# Fitting a helical minibinder to an Aerococcus FeS cluster biogenesis protein

The surface covered by the binder was a patch of loops and short strands on an FeS cluster biogenesis domain-containing protein from Aerococcus. It included a loop bearing phenylalanine and arginine, a histidine-containing loop and the C-terminal strand. The 79-residue minibinder met it mainly with its second and third helices.

Target sequence: MKLFFTQKAIQQLQNLDRFHNICLTTSDETGHTSHRAYRSLVLQTNAPSFESFDEVLETHIGQIHVTTQALSMLGNDNRIDFDEFRQVFVLLTDDQMVDDNLYCIDH

Starting binder: MSSYEYKERGEEYLKNERERRVFEEFLGFFRKLNELQQEIYKNPAFSDEEKDELFDLVVRIRRRAVDLFFAIAEAIVAQ

Computed backbone of the complex, before any changes:
């Protein structure tokens, strides 16, 4: 399993100073997302440390904490991109768009 | 409506100043929508359930704004 951030996604995180403590969770784990009726992935930045229940994915931008529930929603090759027009992150798994509105919650 | 699918059409719509200004207005709108979403997230006056409902509205507003952008852009090109 691999997680990759595109240059557009990296640029956006840098522009917003959101490059620390990045994790990937599900909407029902955050308690503050609009997707409770539909379980979806949430990108969290400047997040508090997660312990004991997280998987860690090594990426070219560092270690990304992924909860067990979020991990189950990923494919083999996962890519986080940024749609510069709509100003929203997107998630592709195995080259398929699986989330065209990936929430980014900054702490 | 990912950037991958939009790229060719978007570049064509940016040929003249009027089309460019509409694009920039929507870009500004999406940025402000993100700022509002973050403010809602941080506001302790909203319950978790209220935040969920408001975030769902933000998703729907973003999608409709994309529809509006294309409708305006197509009308400009047709002139």
């Amino acid at each position: 399993m691999k997680l990759f951030f595109t240059q557009k996604a990296i640029q956006q995180l840098q522009n917003l100073d959101r490059f620390h403590n990045i994790c990937l969770t599900t909407s029902d784990e955050t308690g503050h997302t609009s997707h409770r009726a539909y379980r979806s992935l949430v990108l969290q930045t400047n997040a508090p440390s997660f312990e004991s229940f997280d998987e860690v994915l090594e990426t070219h931008i560092g270690q990304i904490h992924v909860t067990t529930q979020a991990l189950s929603m990923l494919g083999n090759d996962n890519r986080i991109d940024f749609d510069e027009f709509r100003q929203v992150f997107v998630l592709l798994t195995d080259d398929q768009m699986v989330d065209d509105n990936l929430y980014c919650i900054d702490h | 409506m990912s950037s991958y699918e939009y790229k060719e059409r978007g570049e064509e719509y940016l040929k003249n100043e009027r089309e460019r200004r509409v694009f920039e207005e929507f870009l500004g709108f999406f940025r402000k929508l993100n700022e509002l979403q973050q403010e809602i997230y941080k506001n302790p006056a909203f319950s978790d359930e209220e935040k969920d409902e408001l975030f769902d509205l933000v998703v729907r507003i973003r999608r409709r704004a994309v529809d509006l952008f294309f409708a305006i852009a197509e009308a400009i090109v047709a002139q």

All structures and effects on binding were computed, not measured. Each candidate was made from the current lead, the best design so far, and compared with it. Below, target residues are labelled as such, and all others belong to the binder.

## 1. Q38I and F69W

Q38, on helix 2, hydrogen-bonded to the backbone of target D106, while F69, on helix 3, rested against target F85. For this pair, the predicted binding verdict was strongly unfavorable. The binder could not be placed reliably, leaving no contacts to explain the loss.

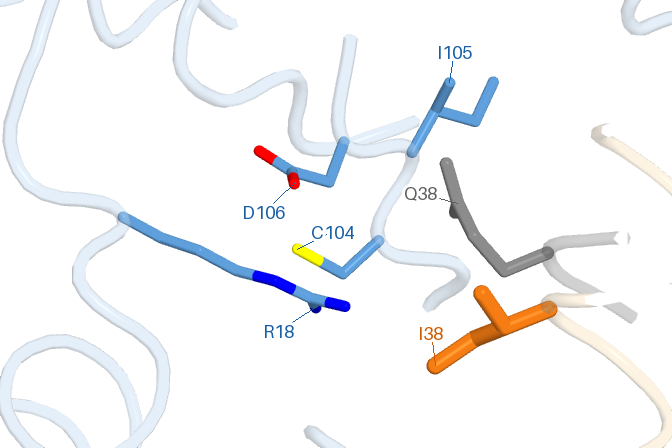
Q38I is shown near target I105 and D106, with the old side chain gray, the new one orange and target residues blue. Throughout, dashed lines are the polar contacts of just the one model drawn; the text follows the consensus of the predictions, so the two can differ.

## 2. D56N and R62P

On helix 3, D56 grazed target Y103, while R62 lay against target V88 and hydrogen-bonded to target N101 and the target R86 backbone. The sequence containing both swaps was predicted to bind far more loosely. No dependable complex emerged. Proline cannot make arginine's bonds and tends to break helices, making it the likelier cause.

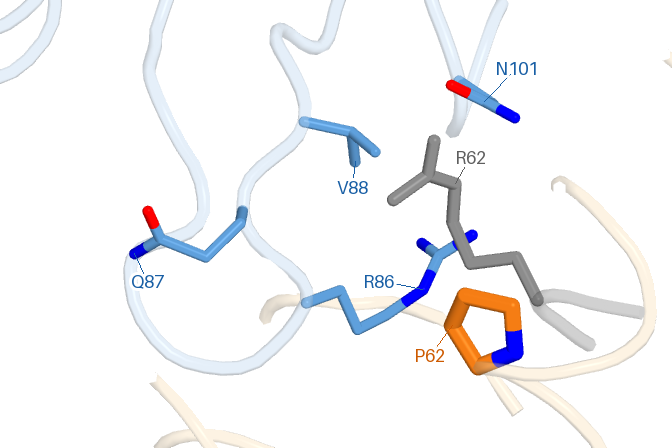
R62P is shown with target R86, V88 and N101.

## 3. F23W and D48N

F23, on helix 2, touched target F85; D48, on helix 3, touched target G31 and hydrogen-bonded to target H32. In this variant, predicted recognition was about equal to the current lead's. W23 still met target F85, and N48 touched target H32 and bonded to the target G31 backbone. Similar chemistry probably preserved the fit, and neither swap was kept.

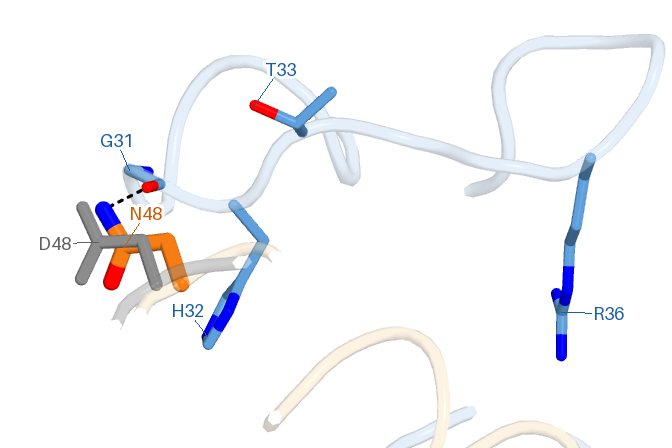
D48N is shown beside target G31 and H32.

## 4. F30L and F55K

F30, on helix 2, lay across target F85, R86 and Q87. F55, on helix 3, contacted target H32, T33 and Y103, with a backbone hydrogen bond to the last. The computed verdict on binding was unfavorable. L30 lost target F85, and K55 retained only packing against target Y103. Reduced aromatic contact at either position could account for this.

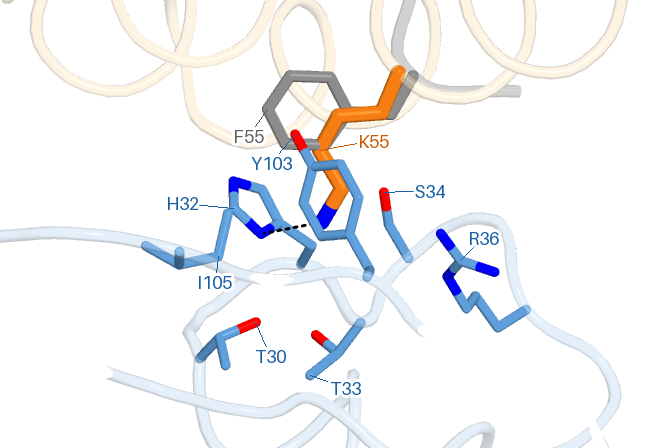
F55K is shown among target H32, T33 and Y103.

## 5. F23Y and Y41F

F23 touched target F85. Farther along helix 2, Y41 contacted target H32, I105 and H107, hydrogen-bonding to the last. The sequence containing both swaps was predicted to bind more tightly and became the current lead. Y23 stayed on target F85, and F41 on target I105 and H107. The hydroxyl at 41 therefore seemed dispensable, though either swap could have supplied the gain.

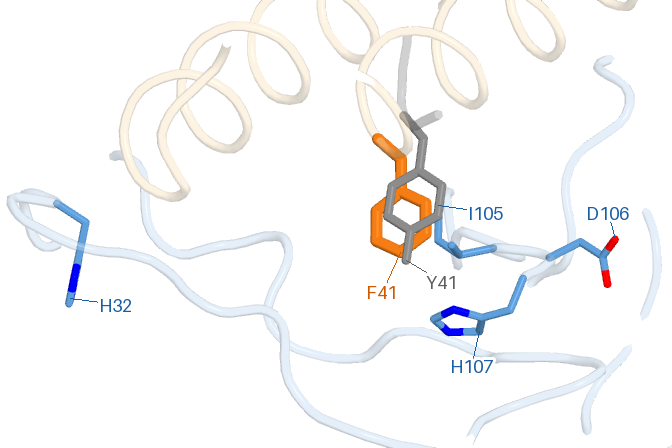
Y41F is shown with target H32, I105 and H107.

## 6. D52E

In the current lead, D52 on helix 3 had no lasting contact with the target. In the D52E variant, modelled recognition was essentially unchanged, and aspartate stayed. The longer glutamate reached target S34, apparently to little benefit.

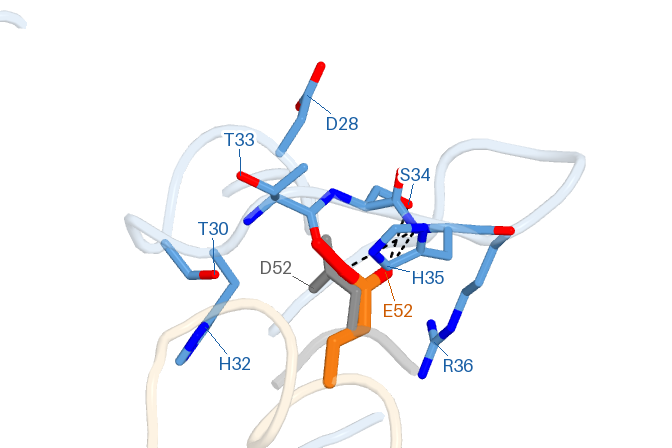
D52E is shown near target T33, S34 and R36.

## 7. V59A

V59, on helix 3, sat against target Y103. For V59A, the predicted binding verdict was favorable, and the swap joined the current lead. A59 only brushed target N101 and Y103; F55 gained contact with target I105, while R62 lost its bond to target N101. A smaller side chain may have let the helix settle better against the C-terminal strand.

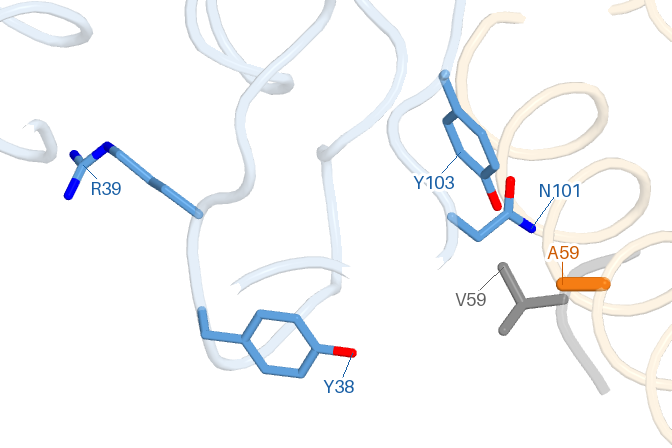
V59A is shown facing target N101 and Y103.

## 8. F30W and R62Y

F30 covered target F85, R86 and Q87, while R62 bonded to the target R86 backbone and touched target V88. This sequence was expected to bind far more loosely. Its placement on the target was uncertain. Tryptophan may have crowded the loop, or tyrosine may have failed to replace arginine's hydrogen bonding.

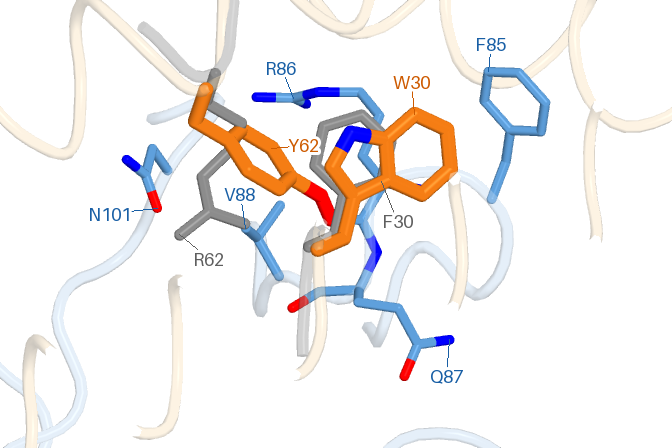
R62Y and F30W are shown around target F85, R86, Q87 and V88.

## 9. Q38S and F69W

Q38 bonded to the target D106 backbone, and F69 touched target F85. Here the modelled binding verdict was unfavorable. S38 had no persistent contact, whereas W69 still met target F85. Serine was probably too short to span the gap, although a cost from tryptophan, also present in candidate 1, could not be excluded.

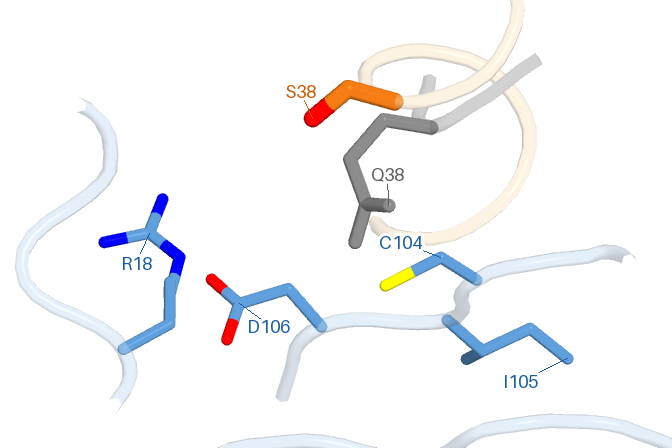
Q38S is shown near target C104, I105 and D106.

## 10. K7E

K7, on helix 1, lay near another positive charge, target K8. The sequence containing K7E was predicted to bind about as tightly as the current lead and was not kept. E7 formed a salt bridge with target K8 and bonded to the target E84 backbone. Repulsion from the nearby acids, target D83 and E84, may have cancelled those gains.

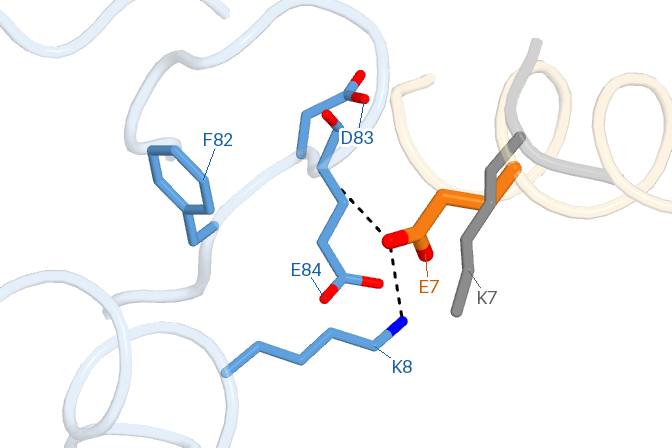
K7E is shown with target K8, D83 and E84.

## 11. F30L and D48S

F30 spanned target F85, R86 and Q87, and D48 touched target G31. In this variant, predicted recognition was poorer than in the current lead. S48 bonded to the target G31 backbone, and F55 lost its backbone bond to target Y103. L30 again lost target F85, though V66 and F70 now touched it. The parallel with candidate 4 suggested that leucine was a poor substitute for the ring.

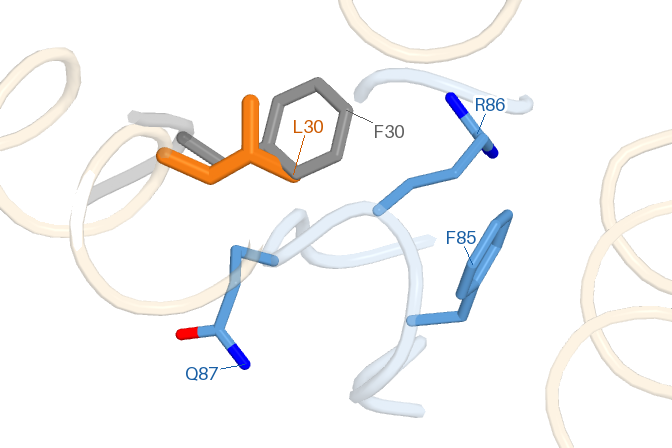
F30L is shown against target F85, R86 and Q87.

## 12. E49K and F55V

E49, on helix 3, had no regular partner; F55 touched target I105 and Y103 and made a backbone bond to the latter. The predicted verdict on this pair was unfavorable. K49 stayed free, V55 kept only packing against target Y103, and F41 lost target H107. Valine probably covered too little of the strand, though the charge reversal may also have mattered.

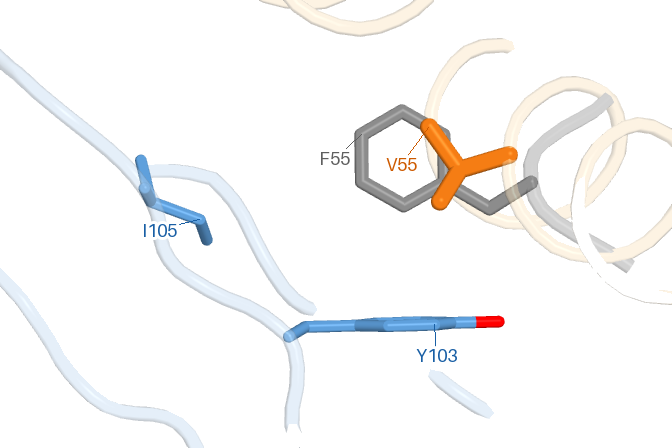
F55V is shown beside target Y103 and I105.

## 13. F30Y and E49R

F30 rested on target F85, R86 and Q87, while E49 lacked a stable contact. The sequence containing both swaps was predicted to bind far more loosely. Y30 kept the same partners and R49 found none, so the contacts did not explain the drop.

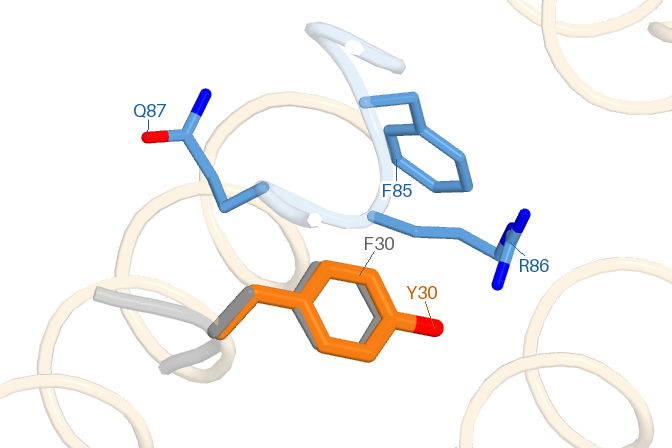
F30Y is shown with target F85, R86 and Q87.

## 14. F30R and R62Q

F30 and R62 together engaged the stretch from target F85 to V88, by packing and a hydrogen bond to its backbone. In this variant, computed recognition was far poorer than in the current lead. No trustworthy bound arrangement was found. A charge in place of the ring, a shorter reach at 62, or both may have been responsible.

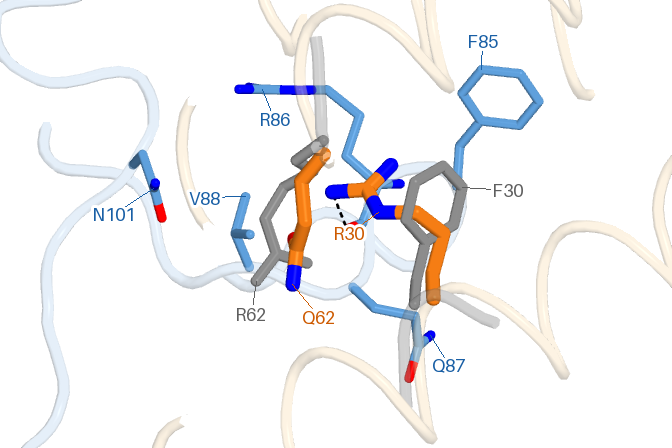
F30R and R62Q are shown around target F85, R86, Q87 and V88.

## 15. D48K and A59V

D48 touched target G31, and A59 skimmed target N101 and Y103. For these swaps, the predicted binding verdict was unfavorable. K48 stayed on target G31, V59 pressed against target N101 and Y103, and R62 regained its bond to target N101. Despite the added contacts, the result fitted the preference for alanine in candidate 7, though lysine could have contributed.

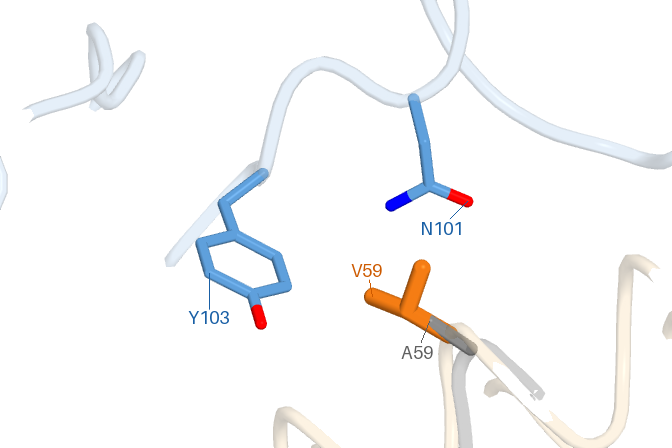
A59V is shown facing target N101 and Y103.

## 16. F30I

The F30 ring lay over target F85, R86 and Q87. The sequence containing only this swap was predicted to bind far more loosely. The binder had no well-defined position. Hydrophobicity alone seemed insufficient here, perhaps because branched isoleucine could not mimic a flat ring.

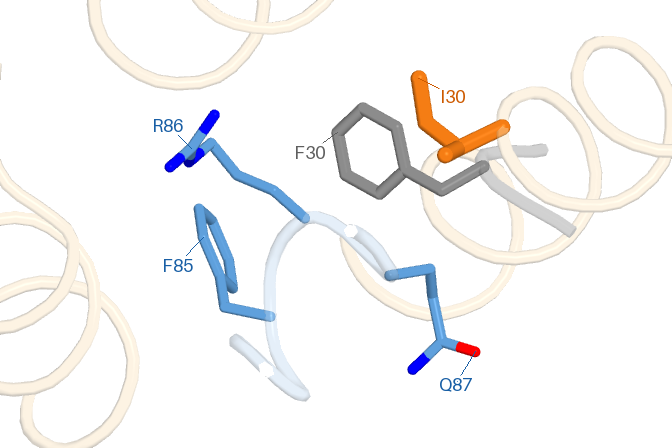
F30I is shown near target F85, R86 and Q87.

## 17. Y23Q

Y23 leaned on target F85. In the Y23Q variant, predicted recognition fell below the current lead's. Q23 scarcely reached target F85, and L27 lost contact with it too. Since phenylalanine, tryptophan and tyrosine had all maintained that packing, position 23 appeared to favor an aromatic ring.

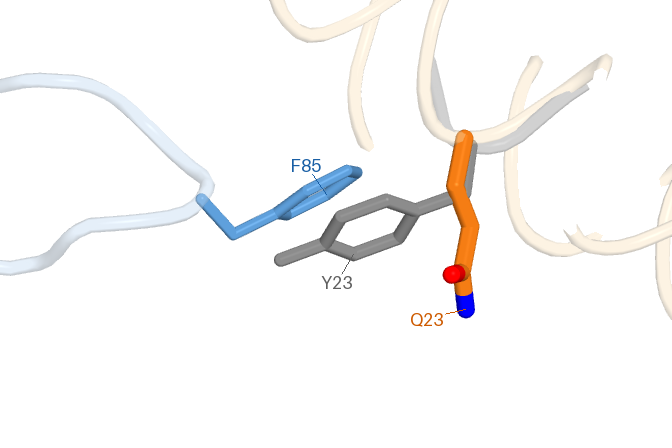
Y23Q is shown beside target F85.

## 18. F41S and D48A

F41 contacted target I105 and H107, and D48 touched target G31. The computed binding verdict was unfavorable. A48 kept its partner, but S41 lost target H107 and hardly met target I105. Removing the ring was the likelier cause, as it left the target's C-terminus less covered.

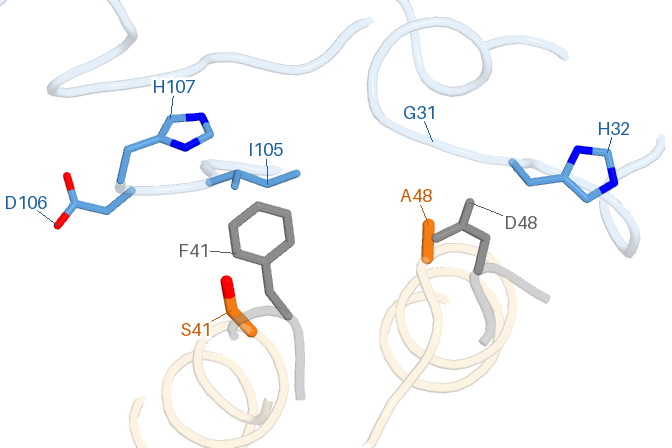
F41S and D48A are shown with target G31, I105 and H107.

## 19. L27V and D48G

L27, on helix 2, touched target F85 and Q87, while D48 met target G31. This sequence was predicted to bind more tightly and became the current lead. V27 kept both partners, and G48 only grazed target T33. Elsewhere, Q37 gained contact with target Y103 and D52 hydrogen-bonded to target S34. Smaller side chains may have let the binder reseat, but neither swap was tested alone.

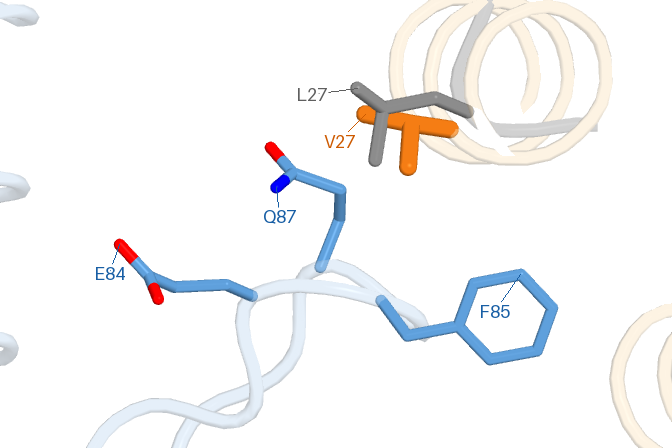
L27V is shown near target F85 and Q87.

## What the target wants from a binder

Candidate 19 was the overall best, carrying F23Y, L27V, Y41F, D48G and V59A. Its predicted binding was far better than that of the starting design, and its interface was modelled with confidence.

Final binder: MSSYEYKERGEEYLKNERERRVYEEFVGFFRKLNELQQEIFKNPAFSGEEKDELFDLVARIRRRAVDLFFAIAEAIVAQ

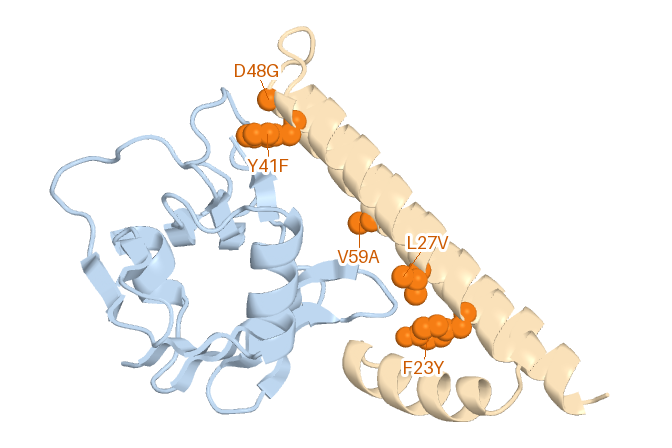
The whole final complex is shown with the target pale blue, the binder pale orange and side chains changed from the start as orange spheres.

The predictions favored a hydrophobic, largely aromatic cluster around target F85, formed by Y23, F26, V27, F30 and F69. Single swaps supported a ring at 23 and, most strongly, phenylalanine at 30. Every candidate that replaced F30 fared worse, even with another aromatic, although only isoleucine was tested alone.

Along the target's C-terminal stretch, they favored phenylalanine at 41, against target I105 and H107, and at 55, against target Y103, with alanine rather than valine at 59. Long polar side chains appeared useful for reaching the target's backbone: Q38 to target D106 and R62 to target R86. The evidence for 38, 41, 55 and 62 came from paired swaps, as did that for valine at 27 with glycine at 48.

The predictions argued against removing interface rings, shortening those hydrogen-bonding side chains or putting proline in helix 3. Extra contacts were no guarantee of improvement: a new salt bridge at 7 and a longer acid at 52 left predicted binding about where it was.